The surface this binder covers is made largely of loops, where aromatic side chains lie among many acidic ones. It belongs to a bacterial protein, the plasmid pRiA4b Orf3-like domain-containing protein, and the sequence here may be just one domain of it.

Target sequence: MSKSSIYQLKISWNKKIHRIIAIKGNSSLYKLAEFIIHAYNFDFDHAFGFYNNIKKRYDSTEKYELFADDGYECSPGAKGVSKTYLCDVFEKEKKMLFMFDYGDGWEFIVECIDVLEPTPKIKYPHILEKEGRAPKQYR

The starting design is a minibinder of 68 residues: MMTEEEYVLTELYLSAARLVRKKYKDPEERREKLEEIIKAMKEVYGIDEELAEIMVKTYYKIFERRER

Modelled complex:
């Protein structure tokens, strides 16, 4: 996986609502989380993690959590997000659960749908597609 | 190792911190109010020093991302 490659990621809230983004492979999972939340018009004001078991998060064998950035072992085997990069985590067709706000429990499915060469003069990250109206974070 | 309750308590702290940031714009006032919240949570929920440290560090990673 190339650090300079562009990862096209589909971020689904449910079957009707998703965003597709393009982001560089040398971006951290922290940057990815921040941009997902931006794409859904949420405030980036809670903790988060990425998990490879979409159905049973606690059964995940691959976990990345903001809480683990400072060496705390908050969940067994969890790695941090700030120094973990997309090119080391994602490959075409791989899916991860993105949990944002462990109190409110916002869960998104993150799927890598393609890995492409960058387009000259295009800024990354950016949103490729918006499908459906984003849910409201706060009422 | 954090329990599910401790994840939720940390989110409760962050929600309170979000409100402190809305109400107080002065960094010193924010720091003082955040310290008061940690102290209250130690008394009310019995959080230990390790969880309190996680809460504080998480706050800075989210709301004060630039190091100074």
């Amino acid at each position: 996986m190339s650090k300079s490659s562009i990862y096209q990621l589909k971020i689904s809230w449910n079957k009707k609502i998703h965003r597709i983004i393009a982001i560089k492979g040398n971006s951290s999972l922290y940057k990815l989380a921040e941009f997902i939340i931006h794409a859904y018009n949420f405030d980036f004001d809670h903790a988060f993690g990425f998990y490879n078991n979409i159905k049973k998060r606690y059964d995940s064998t691959e976990k990345y959590e903001l809480f683990a950035d400072d060496g705390y072992e908050c969940s067994p085997g969890a790695k941090g997000v700030s120094k973990t990069y997309l090119c080391d985590v994602f490959e075409k067709e791989k899916k991860m659960l993105f949990m944002f706000d462990y109190g409110d429990g916002w869960e998104f499915i993150v799927e890598c749908i393609d890995v492409l060469e960058p387009t000259p003069k295009i800024k990354y990250p950016h949103i490729l597609e918006k499908e459906g109206r984003a849910p409201k974070q706060y009422r | 190792m954090m329990t599910e309750e401790e994840y939720v308590l940390t989110e409760l702290y962050l929600s309170a911190a979000r409100l402190v940031r809305k109400k107080y714009k002065d960094p010193e006032e924010r720091r003082e109010k955040l310290e008061e919240i940690i102290k209250a949570m130690k008394e009310v929920y019995g959080i230990d020093e390790e969880l309190a440290e996680i809460m504080v560090k998480t706050y800075y990673k989210i709301f004060e991302r630039r190091e100074r």

The binder meets the target mainly through its first and third helices, with help from the loops at either end. All structures and changes in binding here come from prediction, not measurement. Each design is made from the current lead and compared with it, beginning with the starting design, and edits are carried forward only when computed binding improves.

What does K23->R do in the binder's first helix?

Computed binding stays about the same. Neither lysine nor arginine keeps up a contact with the target from here, so the interface probably has little chance to register the exchange of one positive side chain for another.

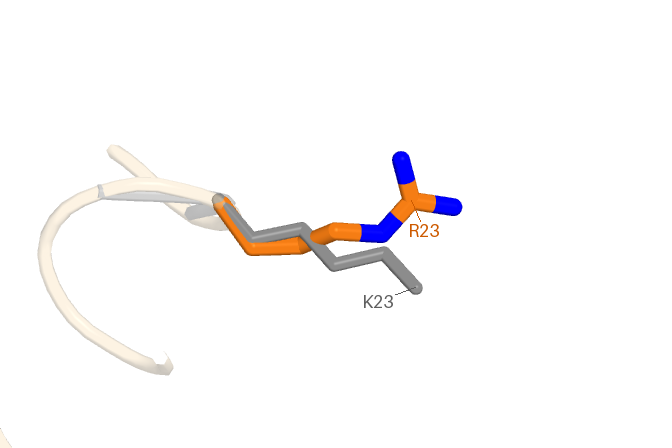
K23->R, with no target residue near enough to draw; in the close-ups, old side chains are gray, new ones orange and target residues blue. Dashes in these pictures mark polar contacts in a single prediction; the text counts only contacts that most of the models share.

What happens with E53->D and K57->F in the third helix, plus R65->N in the loop after it?

The design is predicted to bind worse. Binder E53 hydrogen-bonds to target Y72, whereas D53 here holds no lasting contact. F57 lies against that ring, as the lysine does. N65 gives up arginine's salt bridge to target E34 and only grazes target Y30. With three edits at once, the loss cannot be assigned to any one.

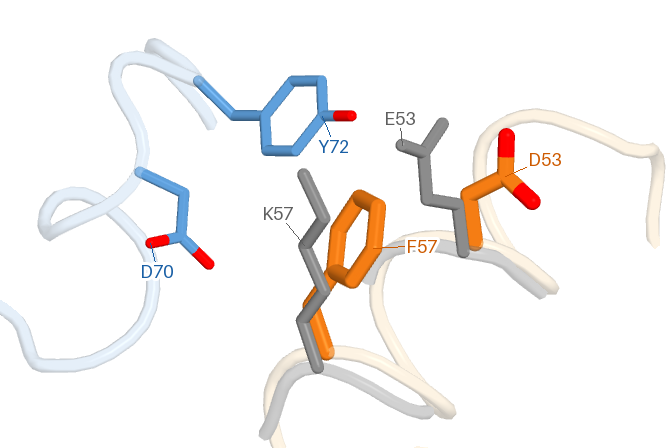
K57->F and E53->D, shown with target D70 and Y72.

How does I54->V, in the third helix, fare?

Computed binding goes down. Valine still touches target F67 and Y72, but it is a carbon smaller than isoleucine and may fill the space beside those rings less well. Neighboring binder E53 also loses its hold on Y72, although binder M2 now reaches that ring.

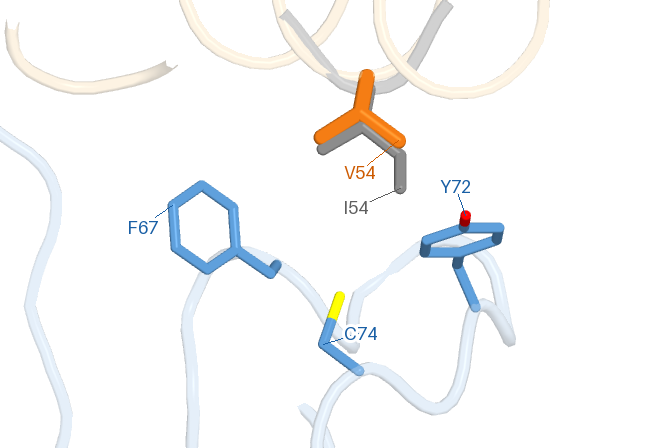
I54->V beside target F67, Y72 and C74.

Does R65->M, near the binder's C-terminus, make a difference?

The design is predicted to bind about as well as the current lead. Methionine drops the contacts with target Y30 and E34, and binder K61 loses its salt bridge to target D70. Meanwhile binder R66 settles against target F44 and hydrogen-bonds to its backbone, which may offset these and other losses.

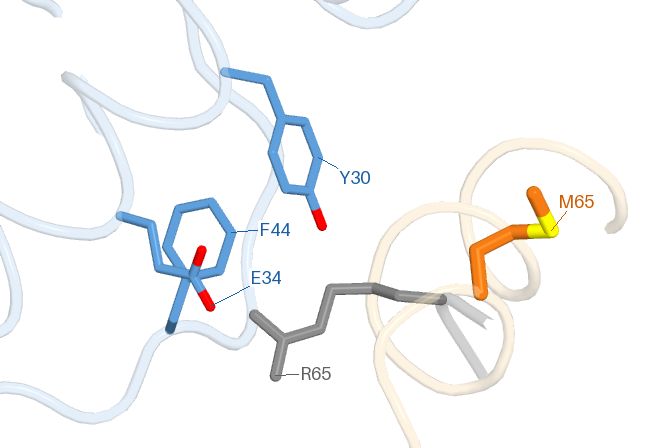
R65->M with target Y30, E34 and F44.

What about E11->H in the first helix?

Computed binding falls sharply. The glutamate nestles among target H46, A47, D101, Y102 and G103, hydrogen-bonding to H46 and to the backbone of A47 and Y102. With histidine, the binder cannot be placed reliably, so its contacts are unknown. A plausible reading is that the ring cannot replace a carboxylate that accepts several hydrogen bonds at once.

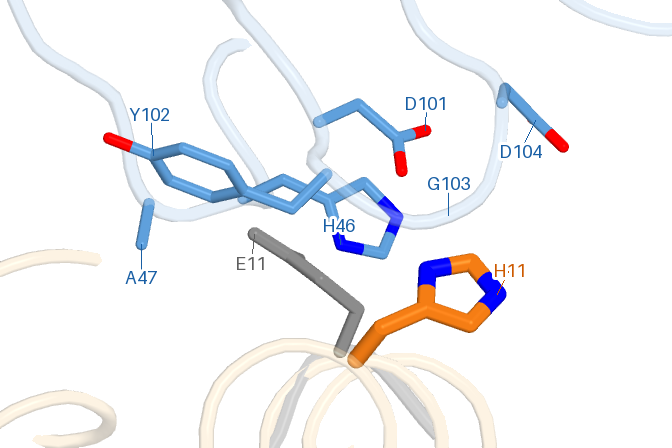
E11->H among target H46, A47, D101, Y102, G103 and D104.

What comes of combining M2->R in the N-terminal loop with E50->Y and F63->W in the third helix?

This design is predicted to bind far worse. In the current lead, binder M2 rests on target F67 and C74, binder E50 on target Y72, and binder F63 on target D45. No trustworthy arrangement emerges for the edited complex. A charge at a hydrophobic contact could be the trouble, as could the larger rings, but these effects cannot be separated.

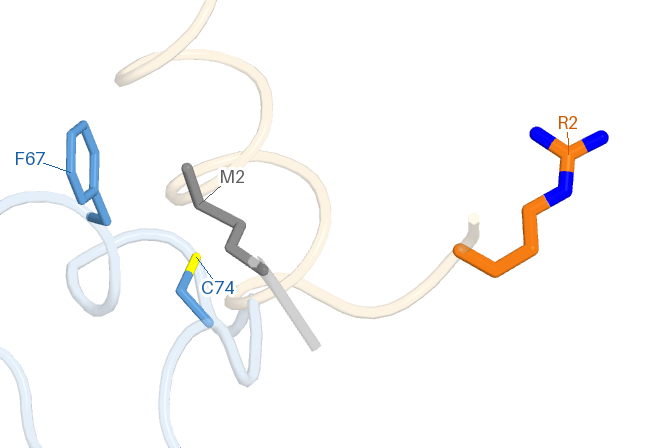
M2->R laid onto the earlier design's pose, with target F67 and C74.

How does the first helix take Y7->D?

Computed binding drops steeply. The tyrosine hydrogen-bonds to target E65 and lies against target F67 and Y102, while the aspartate design has no dependable placement. Aspartate is probably too short to cover those rings, and it would bring a negative charge toward E65.

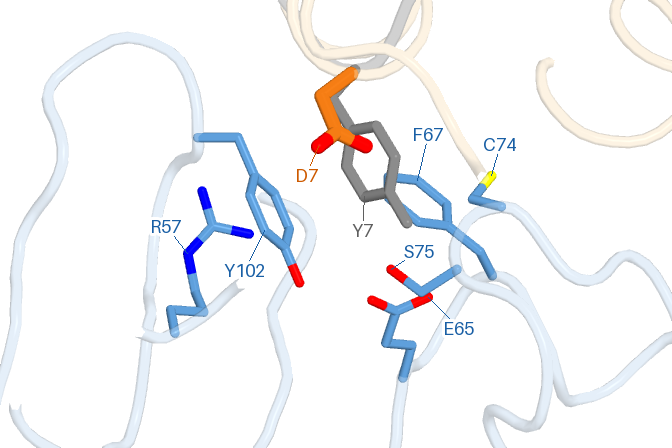
Y7->D with target R57, E65, F67, C74, S75 and Y102.

What does E53->D do on its own?

The design is predicted to bind better and becomes the current lead. Aspartate touches target Y72 and hydrogen-bonds to it just as glutamate does, and binder M2 slips off target F67, so the contacts do not explain the gain. The same edit was part of the unfavorable design with K57->F and R65->N, which shows how a combination can hide a useful change.

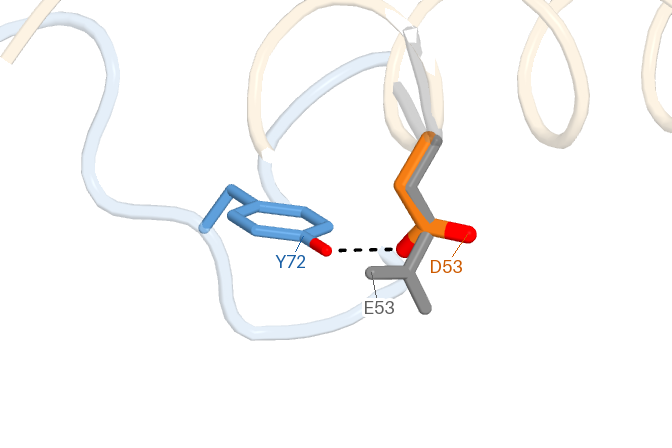
E53->D next to target Y72.

What follows from T10->V in the first helix?

Computed binding goes up, and V10 joins D53 in the current lead. Both threonine and valine sit against target F67. They have nearly the same shape, but valine carries a methyl in place of the hydroxyl, which likely suits a nonpolar ring better. Elsewhere, binder R65 gains a hydrogen bond to target Y30.

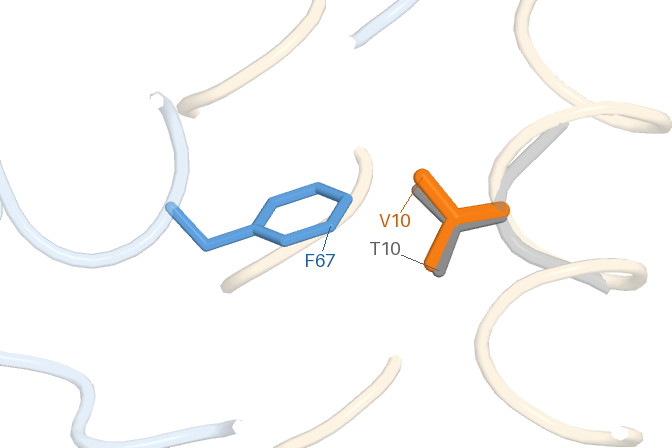
T10->V next to target F67.

How does K61->Q, late in the third helix, compare?

Predicted binding is essentially unchanged. In the current lead, the lysine lies along target L66, D69 and D70. Glutamine keeps the L66 contact and hydrogen-bonds to D70, while the bond from the binder's backbone to target Y30 survives. A positive charge seems dispensable here, but the edit is not adopted from this design.

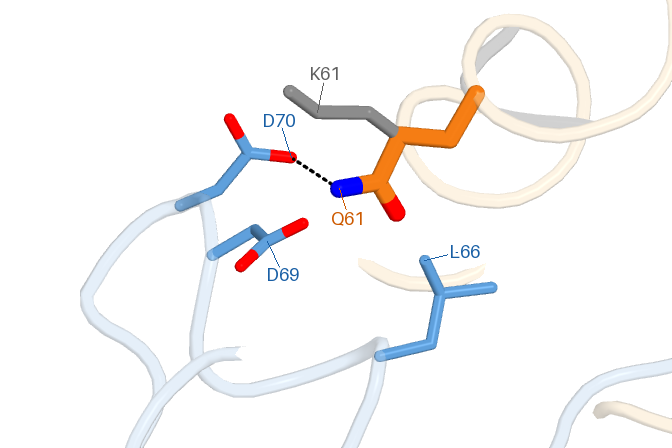
K61->Q with target L66, D69 and D70.

What is the effect of E11->D?

The design is predicted to bind worse. Aspartate preserves the hydrogen bonds to target H46 and the backbone of A47 and Y102, but no longer fits snugly against Y102 and G103. New contacts from binder V8, L14 and S15 do not make up the difference. The site appears to favor glutamate's reach as well as its charge.

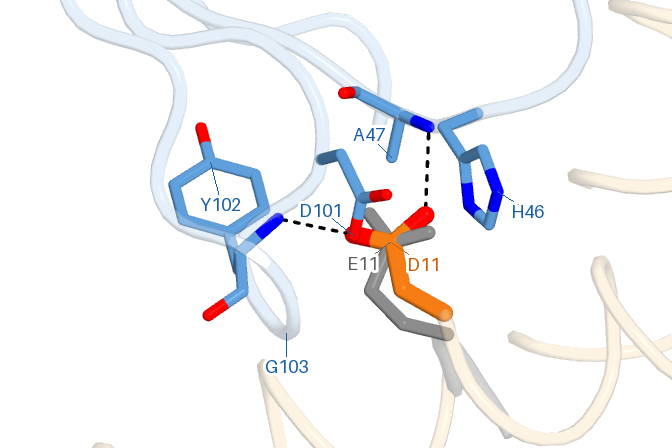
E11->D among target H46, A47, D101, Y102 and G103.

What happens when the third helix carries I54->W?

Computed binding goes down a long way. Tryptophan touches target C74 in addition to F67 and Y72, but binder M2 loses its backbone hydrogen bond with C74, and binder D53 no longer rests on Y72. The large ring may crowd this target loop. With valine also unfavorable, isoleucine looks well matched to the space.

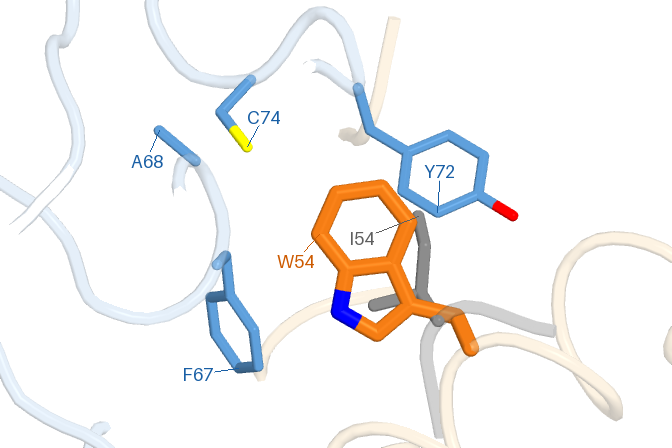
I54->W beside target F67, A68, Y72 and C74.

And R65->K, in the C-terminal loop?

Computed binding holds level, so arginine stays. Lysine retains the salt bridge to target E34 and the contact with target Y30, giving up only the hydrogen bond to that tyrosine. Together with the methionine result, this suggests a tolerant position.

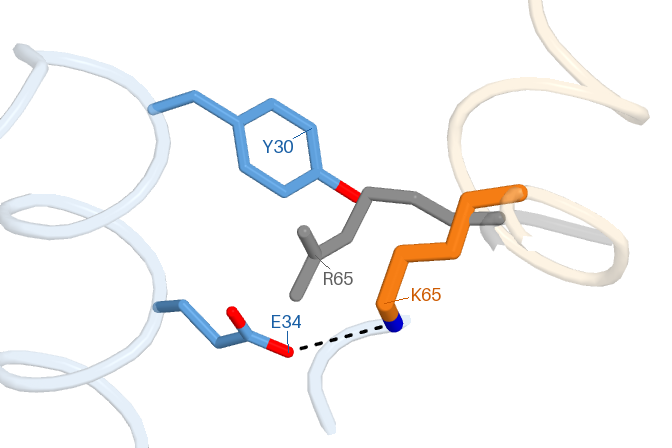
R65->K with target Y30 and E34.

How do M1->I at the N-terminus, E4->H in the first helix and F63->L in the third work together?

The design is predicted to bind much worse. Binder E4 hydrogen-bonds to target Y58, which histidine merely brushes. Binder I1 keeps the contact with target P76 and adds a backbone hydrogen bond with target E73, while binder L63 still meets target D45. Position 4 shows the clearest loss of contact, but it is not tested alone and the cause remains open.

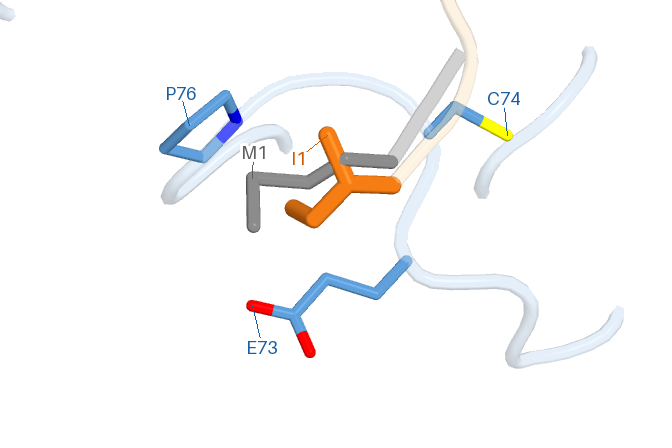
M1->I with target E73, C74 and P76.

Where does Y7->Q take the design?

Computed binding declines. Glutamine still reaches target C74 and Y102, but lacks tyrosine's hydrogen bond to target E65 and its contact with target F67. Binder M2 also shifts its backbone hydrogen bond from target C74 to E73. Engaging E65 and F67 may be much of what position 7 contributes.

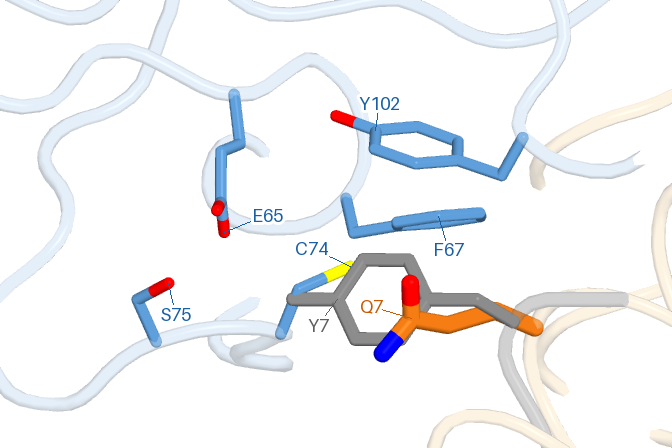
Y7->Q with target E65, F67, C74, S75 and Y102.

What results from making E11->D, K57->E and R65->D at once?

This combination is predicted to bind far worse. Binder D11 keeps its hydrogen bonds but loses touch with target G103. Binder E57 puts a negative charge beside target D70, where lysine had rested, and binder D65 lets go of target Y30 and E34. E11->D is already unfavorable alone, and repulsion from the acidic surface plausibly deepens the loss, though the other two edits cannot be judged separately.

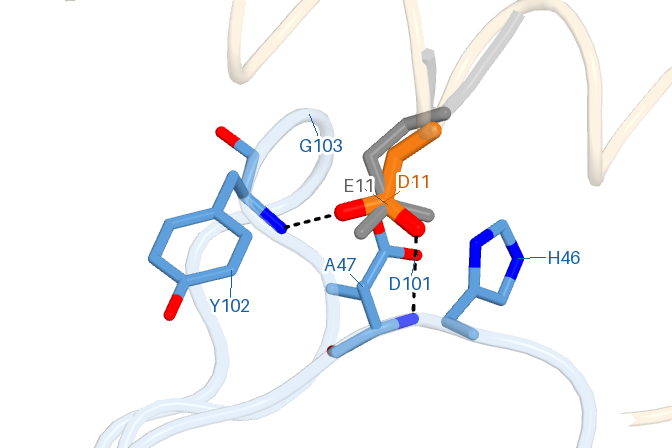
E11->D in the combined design, with target H46, A47, D101, Y102 and G103.

What does M2->V do in the N-terminal loop?

Computed binding drops heavily. Valine still touches target C74, but the backbone hydrogen bond moves from C74 to target E73, and binder R65 loses its hydrogen bond to target Y30. A short, branched residue may sit against this target loop less well than flexible methionine, although the contact changes are modest for so large an effect.

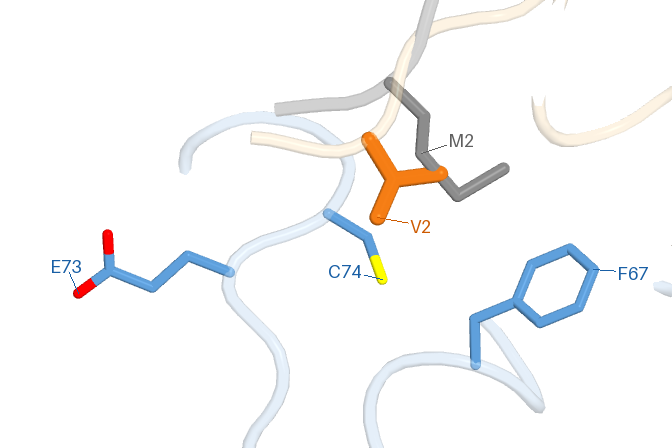
M2->V with target F67, E73 and C74.

How does Y7->R in the first helix fare alongside K57->R and K61->Q in the third?

The design is predicted to bind better, and all three edits enter the current lead. Binder R7 turns the hydrogen bond with target E65 into a salt bridge, stays against target F67 and Y102, and hydrogen-bonds to the backbone of target C74. Binder R57 only skims the surface, Q61 bonds to the backbone of target L66, and binder D53 leaves target Y72. R7 offers an attractive explanation, and K61->Q alone was neutral, but neither arginine edit is isolated, so the credit belongs to the set.

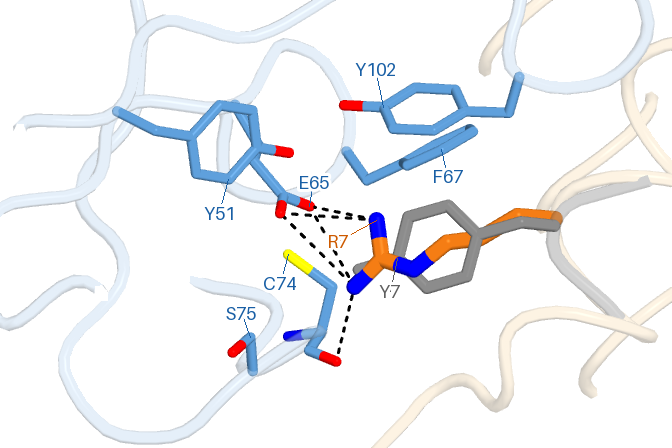
Y7->R with target Y51, E65, F67, C74, S75 and Y102.

Which design comes out best overall?

It is this last one, carrying Y7->R, T10->V, E53->D, K57->R and K61->Q. It is predicted to bind far better than the starting design, and its interface is modelled with confidence.

Its sequence is: MMTEEERVLVELYLSAARLVRKKYKDPEERREKLEEIIKAMKEVYGIDEELADIMVRTYYQIFERRER

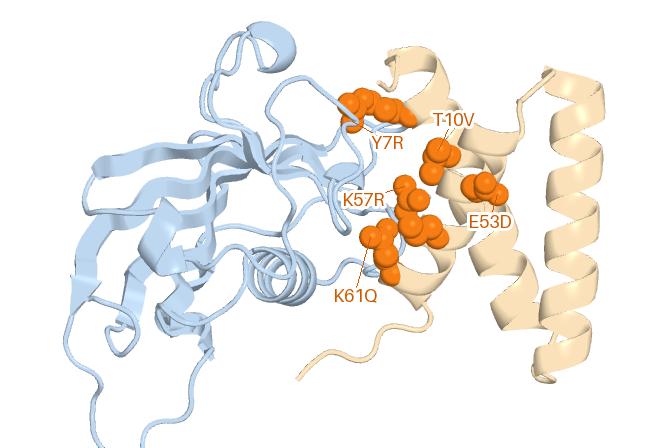
The whole final complex, with the target pale blue, the binder pale orange and side chains that differ from the start as orange spheres.

What does this target want from a binder?

On the binder's first helix, the predictions favor glutamate at position 11, reaching target H46 and the backbone of A47 and Y102. Position 7 does well with a long side chain that engages target E65 while covering F67 and Y102, as tyrosine and arginine both do. Around target F67, Y72 and C74, the preference is for hydrophobic residues of fitting size: methionine at binder position 2, valine at 10 and isoleucine at 54.

Aspartate is favored at binder position 53 for reasons the contacts leave unclear, while 23, 61 and 65 tolerate the single substitutions tried. Binder L14, R18, T58 and I62 also line the modelled interface, but their preferences are untested.

The predictions argue against shortening the glutamate at 11 or replacing it with histidine, putting aspartate or glutamine at 7, placing valine at 2, and shrinking or enlarging the isoleucine at 54. They also suggest keeping new negative charges away from target E34, E65 and D70.